User: A valine on an exposed strand sits in the middle of this site on a bacterial HicB family antitoxin, from a type II toxin-antitoxin system. How does a nanobody fit against it?

Target: MKRFLVIIEQGKDNFSAYAPDLPGCVATGATYDDTLATMYEAIEFHLEAMIEDGEEIPSSPFSMTAYLAVPEPALRKAA

Starting nanobody: EVQLVESGGGLVQAGGSLRLSCVASGITSISKQMAWYRQPPGNERDWVATIIDDFTYYADSVKGRFTVSRDNAKNTLYLQMNSLEPEDTATYYCWDQGRRIWGQGTLVTVSS

In silico complex, binder last:
Amino acid sequence: MKRFLVIIEQGKDNFSAYAPDLPGCVATGATYDDTLATMYEAIEFHLEAMIEDGEEIPSSPFSMTAYLAVPEPALRKAA
Amino acid sequence: EVQLVESGGGLVQAGGSLRLSCVASGITSISKQMAWYRQPPGNERDWVATIIDDFTYYADSVKGRFTVSRDNAKNTLYLQMNSLEPEDTATYYCWDQGRRIWGQGTLVTVSS
């Protein structure tokens, strides 16, 4: 079983997803959950096409993401 | 028979611009996900750009220079290529994701 990082972006009325290690593999959906489910299928299709073309499936290095909450500096040019 | 036909390729000097078109025939609409790929001479086919719904994605090598768009009324996908470099020389292919079909390709040659 292979793991791929998926980035989900919110649009105006929907969501989109892409995988940095699989260029061109994308999906959209009406909700976060729909988008993730559709992206799973898009990845399966993408990997199948890579195998048919004789391409090696990329090995994603282990990676972690985090959100850090920091206060916005009050950068005003006081005289 | 459903076919994708690319056009607009040719010889252009570095720094120039070209607009590629991909017209679908035998259908009433192109799929919601369409893409451009390119194959440089003697190399593998590389992803260039994707349009899906209202989202666009670009390979790093073309970001800021190329723009993918479509006209659903004309069943046409476009690729506007600006600031062309010799490294952009390739046969460019249109891809309809929903139908899993390729176009025949259009050759772009960028000379110095």

Expert: The nanobody's CDR2 lies across target strands bearing Ser16, Tyr18, Val26 and Thr28, and its CDR3 reaches the target's helical Phe45. Numbering runs sequentially along each chain, without an antibody scheme. All structures here are models, so every effect on binding is a prediction and not a measurement.

User: The binder's Tyr57, in CDR2, hydrogen-bonds to the target's Ser16 and rests against Tyr18 and Val26. What does leucine in place of Tyr57 do?

Expert: Computed binding goes down sharply, and no reliable pose emerges. Leucine has neither ring nor hydroxyl, so it probably cannot combine packing with hydrogen bonding. The starting design remains the incumbent, the best so far.

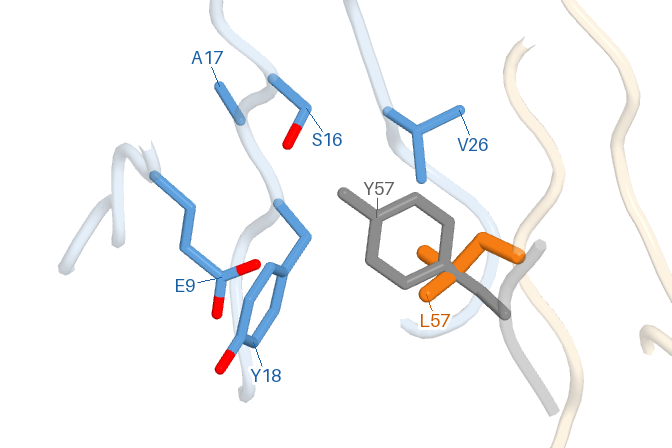
Leucine in place of Tyr57 near target Ser16, Tyr18 and Val26, with the old side chain gray, the new one orange and target residues blue. The close-ups each come from a single predicted structure, whose polar contacts are dashed; the text follows the consensus of the predictions, so the two can differ.

User: Ile52 covers the target's Val26, Ala27 and Thr28, while Gln97 in CDR3 grazes its Phe45. What about alanine in place of Ile52 with tyrosine in place of Gln97?

Expert: Computed binding goes up, and both substitutions enter the incumbent. Ala52 only brushes Val26 and Thr28, while Tyr97 packs against Phe45. The binder's Gln33 gains a hydrogen bond to the Val26 backbone and its Thr50 meets that valine, though its Phe55 leaves Thr28. Less bulk may let the strand settle closer, but neither substitution can take the credit alone.

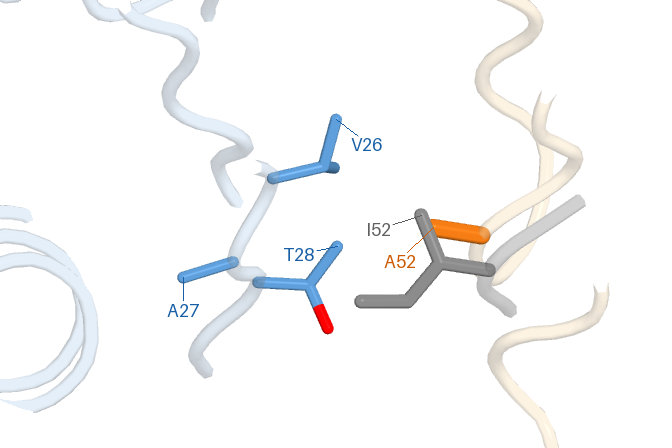
Alanine in place of Ile52, beside target Val26, Ala27 and Thr28.

User: Tyr97 now leans on the target's Phe45. And phenylalanine in place of Tyr97?

Expert: That sends computed binding down, so tyrosine stays. Phe97 is left skimming the target's Gly24. The hydroxyl may help position the ring, although the incumbent shows no hydrogen bond from it.

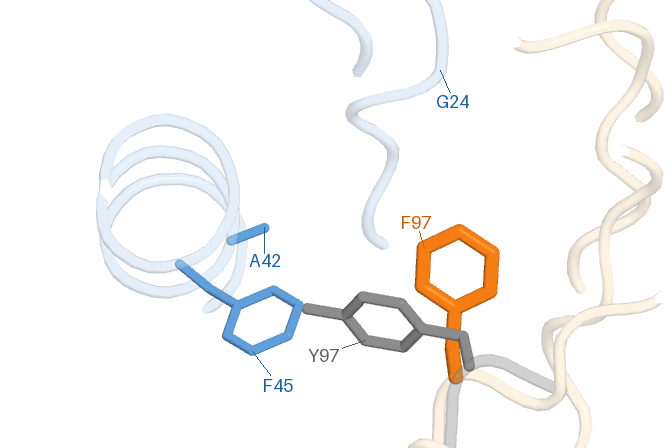
Phenylalanine in place of Tyr97, with target Gly24 and Phe45.

User: In the incumbent, Tyr57 hydrogen-bonds to the target's Glu9 and Ser16 and contacts Tyr18 and Val26, with Tyr97 on Phe45. Suppose asparagine in place of Tyr57 and glutamate in place of Tyr97?

Expert: Computed binding goes far down, with no dependable pose, and the pair is dropped. Losing both aromatic rings probably costs packing, but their shares cannot be separated.

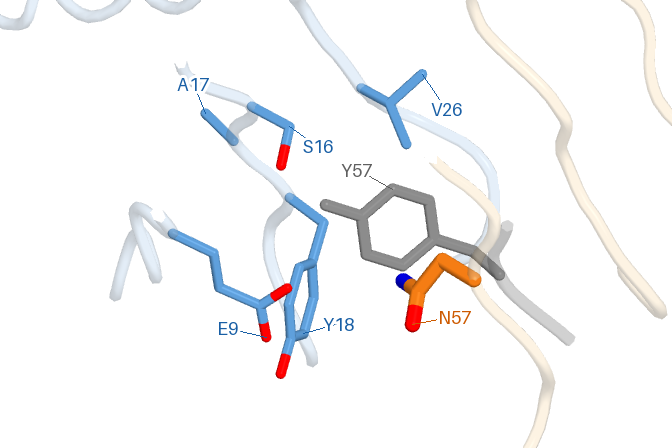
Asparagine in place of Tyr57, near target Glu9, Ser16, Tyr18 and Val26.

User: Thr50 in CDR2 sits against the target's Val26. How does serine in place of Thr50 fare?

Expert: Down goes computed binding, and threonine is kept. Serine still touches Val26, but the binder's Gln33 loses its hold on that residue, and its Asp53 stops hydrogen-bonding to the target's Thr28. Threonine's methyl group may keep these neighbors aligned.

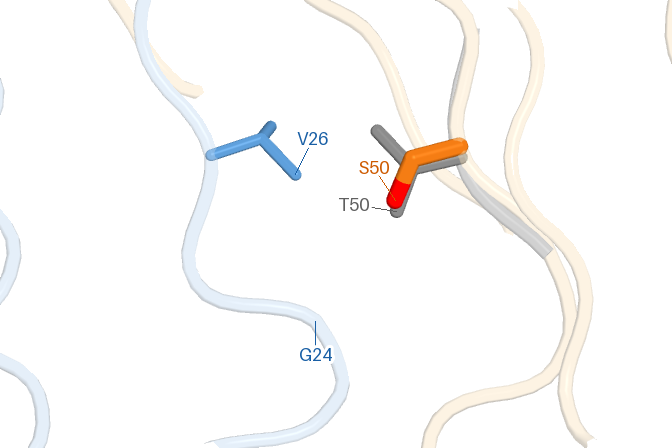
Serine in place of Thr50, beside target Gly24 and Val26.

User: Asp53 hydrogen-bonds to the target's Asn14 and Thr28 and packs against the latter. What about threonine in place of Asp53, plus alanine in place of Thr50, the Val26 contact?

Expert: The incumbent stands, as computed binding goes down steeply and the pose becomes uncertain. The lost carboxylate, the smaller side chain at 50, or both could be responsible.

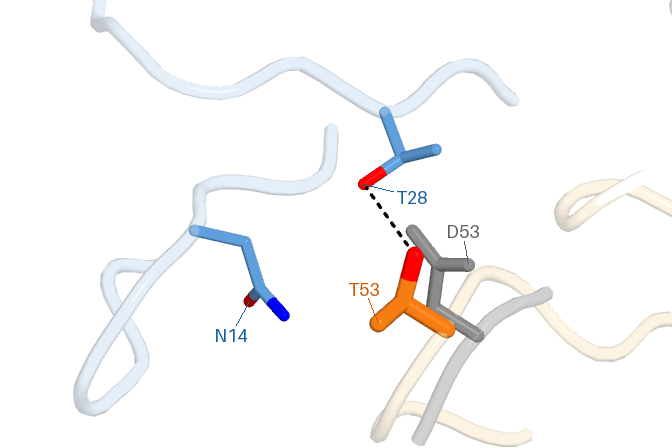
Threonine in place of Asp53, near target Asn14 and Thr28.

User: At the same contact with Asn14 and Thr28, what does glutamate in place of Asp53 do?

Expert: Computed binding goes up, making this variant the incumbent. Glu53 keeps both hydrogen bonds and the packing. The binder's Tyr97 leaves the target's Phe45 and hydrogen-bonds to the Gly24 backbone. The longer side chain may hold the same partners while letting the nanobody shift.

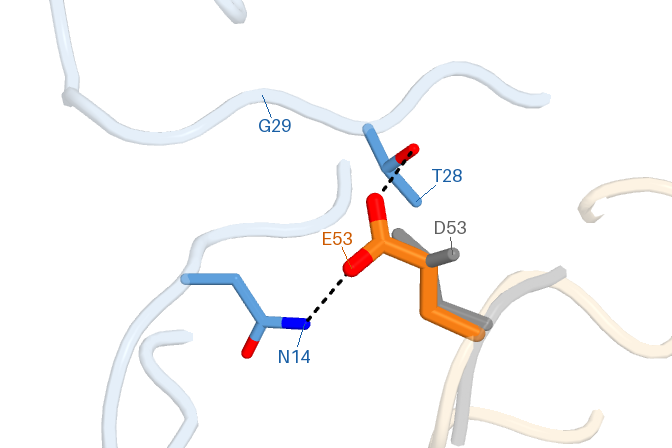
Glutamate in place of Asp53, with target Asn14, Thr28 and Gly29.

User: Tyr97 has that bond to Gly24, and Arg100 in CDR3 lies against the target's Phe45. What follows from phenylalanine in place of Tyr97 and methionine in place of Arg100?

Expert: Computed binding goes down a long way, without a trustworthy pose, so neither is kept. Phenylalanine cannot form the hydroxyl's bond, and methionine lacks arginine's charge. Either loss could matter.

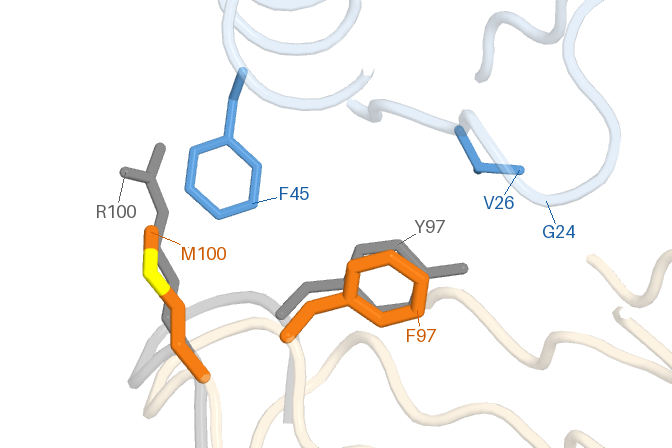
Phenylalanine in place of Tyr97 and methionine in place of Arg100, near target Gly24, Val26 and Phe45.

User: Gln33 in CDR1 touches the target's Val26 and hydrogen-bonds to its backbone. What about asparagine in place of Gln33?

Expert: With asparagine, computed binding goes up, and it joins the incumbent. Asn33 switches to the target's Thr28, hydrogen-bonding and packing there. The binder's Tyr97 now nestles against Gly24 and Val26, and its Glu53 against Asn14. The shorter amide plausibly frees room for the tyrosine.

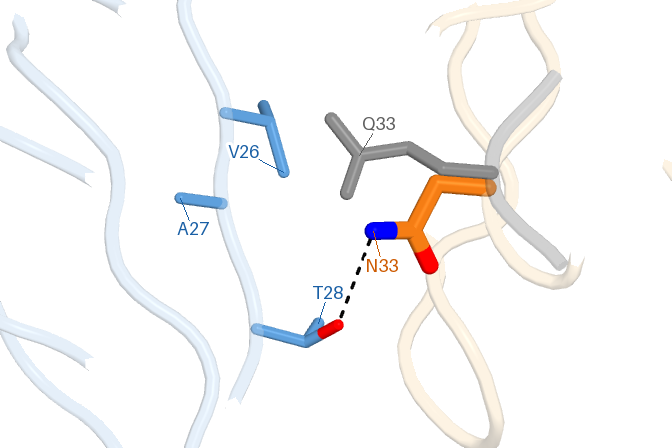
Asparagine in place of Gln33, beside target Val26, Ala27 and Thr28.

User: Glu53 both touches and hydrogen-bonds to the target's Asn14 and Thr28. And tyrosine in place of Glu53?

Expert: Computed binding goes down heavily, so glutamate stays. The ring touches both residues but hydrogen-bonds to neither, suggesting that this polar patch needs well-placed acceptors more than bulk.

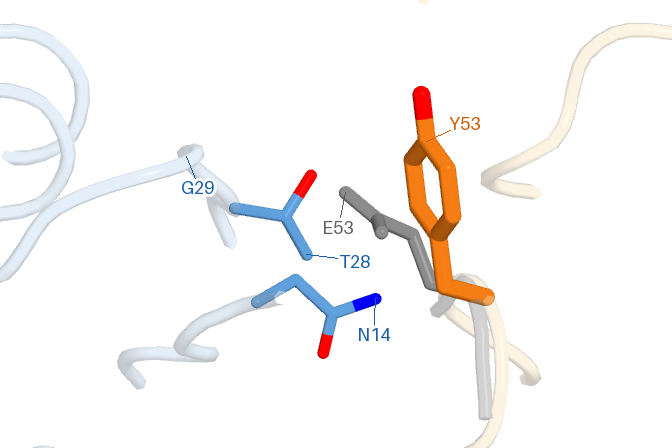
Tyrosine in place of Glu53, with target Asn14, Thr28 and Gly29.

User: Tyr57 still links the target's Glu9 and Ser16 with Tyr18 and Val26. How does histidine in place of Tyr57 do?

Expert: It is set aside, since computed binding goes far down and no convincing pose appears. Histidine is aromatic and polar, but probably too short to span the same partners.

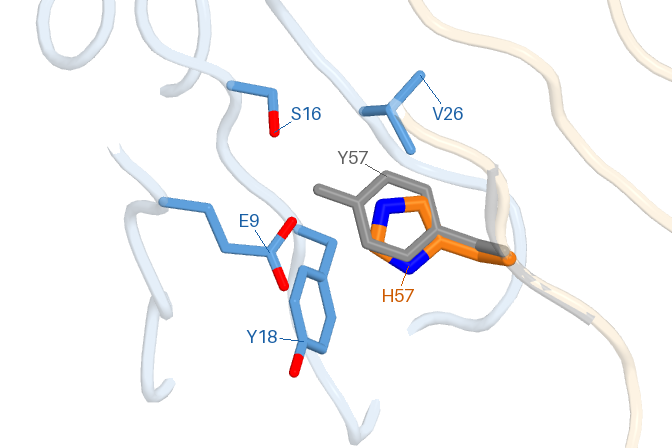
Histidine in place of Tyr57, near target Glu9, Ser16, Tyr18 and Val26.

User: Thr50 still meets the target's Val26. What about isoleucine in place of Thr50?

Expert: Computed binding goes down sharply, leaving no reliable pose, and the incumbent holds. Isoleucine keeps the branching but adds bulk and loses the hydroxyl. Taken with serine, this suggests a snug space suited to threonine.

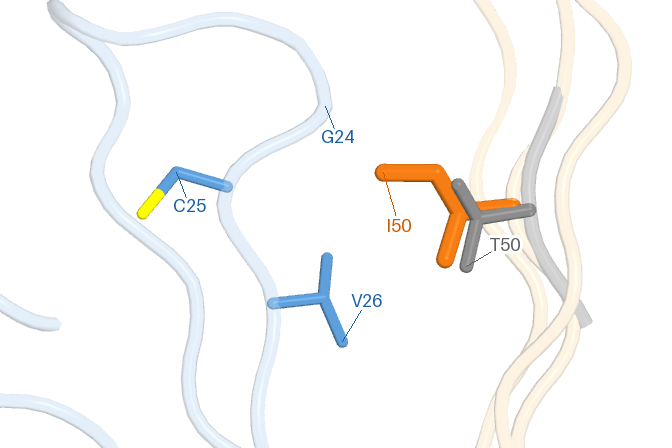
Isoleucine in place of Thr50, overlaid on the earlier pose beside target Gly24, Cys25 and Val26.

User: Asn33 packs and hydrogen-bonds at the target's Thr28. What does leucine in place of Asn33 do?

Expert: It takes computed binding down, so asparagine remains. Leucine spreads over the target's Val26, Ala27 and Thr28, but the wider contact apparently does not repay the lost hydrogen bond.

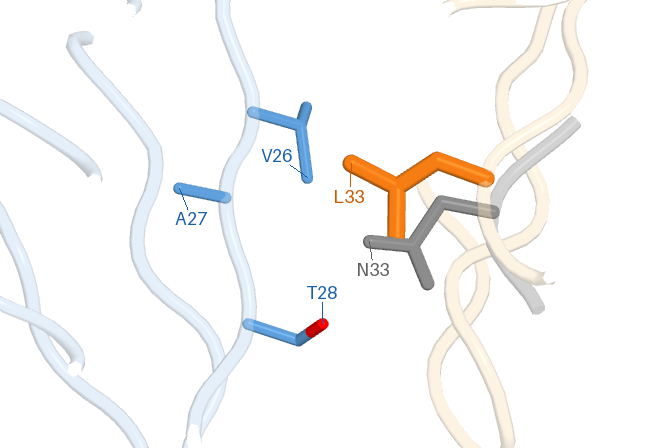
Leucine in place of Asn33, with target Val26, Ala27 and Thr28.

User: Arg100 rests on the target's Phe45. And glutamine in place of Arg100?

Expert: Computed binding goes down by a wide margin, and arginine is retained. Glutamine still touches Phe45, while the binder's Glu53 loses its packing on Asn14. These contacts hardly explain such a drop. Arginine's charge may suit the aromatic ring or the target's nearby Glu41.

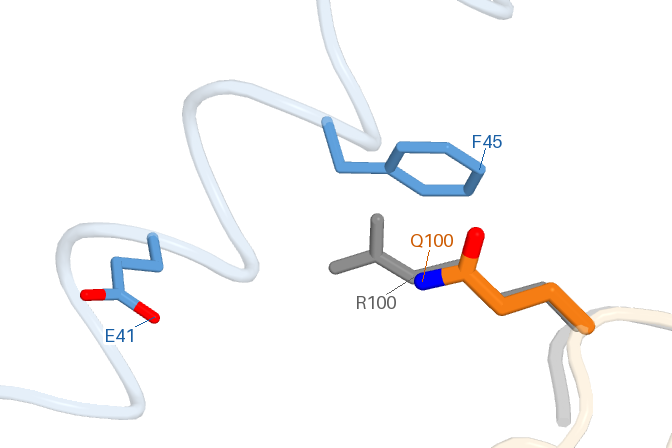
Glutamine in place of Arg100, near target Glu41 and Phe45.

User: Phe55 in CDR2 covers the target's Glu9, Gln10, Gly11, Phe15 and Ser16. What about leucine in place of Phe55?

Expert: Computed binding goes down steeply, with no credible pose, so phenylalanine stays. A flat ring can lie along the strands and over glycine, which branched leucine probably cannot match.

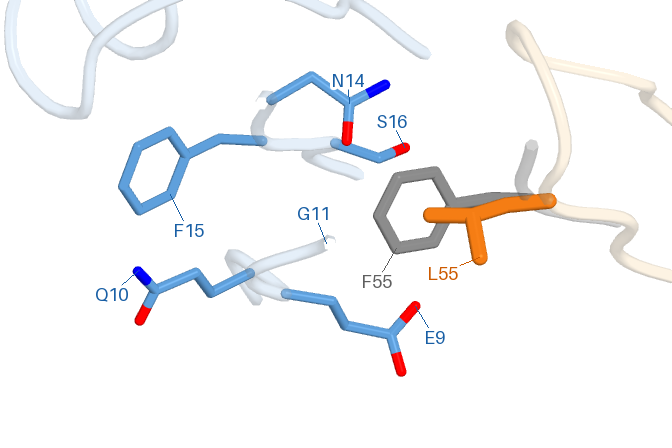
Leucine in place of Phe55, overlaid on the earlier pose near target Glu9, Gln10, Gly11, Phe15 and Ser16.

User: Ala52 lightly touches the target's Ser16, Val26 and Thr28, and Arg100 meets Phe45. Suppose glycine in place of Ala52 and leucine in place of Arg100?

Expert: The pair sends computed binding far down, yields no settled pose and is discarded. Glycine may loosen CDR2 and leucine removes the charge, but their effects are entangled.

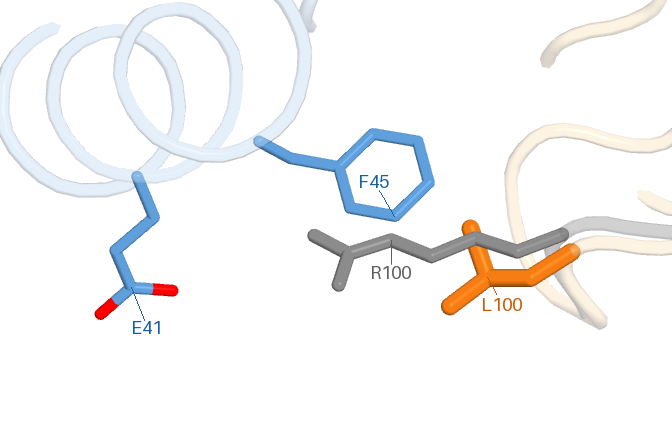
Leucine in place of Arg100, overlaid on the earlier pose near target Glu41 and Phe45.

User: At that Phe45 contact, what does valine in place of Arg100 do alone?

Expert: Computed binding goes down sharply, again without a dependable pose, and the incumbent is unchanged. Like every replacement tried here, valine is shorter and uncharged, so reach, charge or both seem to matter.

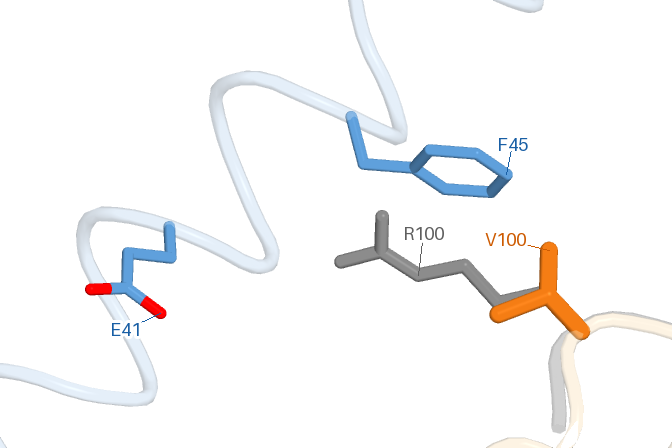
Valine in place of Arg100, overlaid on the earlier pose near target Glu41 and Phe45.

User: Which design comes out best, and what does this target want?

Expert: The best carries Asn33, Ala52, Glu53 and Tyr97. Its computed binding goes far up from the start, and its interface is modeled with confidence.

Final nanobody: EVQLVESGGGLVQAGGSLRLSCVASGITSISKNMAWYRQPPGNERDWVATIAEDFTYYADSVKGRFTVSRDNAKNTLYLQMNSLEPEDTATYYCWDYGRRIWGQGTLVTVSS

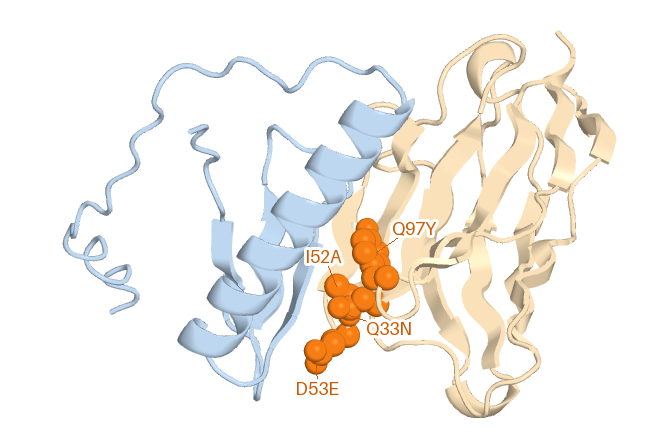
The whole final complex, target pale blue and binder pale orange, with side chains that differ from the start as orange spheres.

The predictions favor aromatic rings along the target's strands: the binder's Phe55 over Glu9 to Gly11, and its Tyr57 packing on Tyr18 and Val26 while hydrogen-bonding to Glu9 and Ser16. The central Val26 also suits the binder's Thr50 and its Tyr97, which bonds to the Gly24 backbone. Alanine at binder position 52 fits, though it was never tested alone.

The target's Thr28 favors polar partners of matching length, asparagine at binder position 33 and glutamate at 53, the latter also engaging Asn14. Its Phe45 is met by the binder's Trp95 and Arg100.

The models argue against shrinking the rings at 55 and 57, removing the hydroxyl at 97, resizing Thr50, trading hydrogen bonds for bulk at 33 or 53, and putting a shorter, neutral side chain at 100.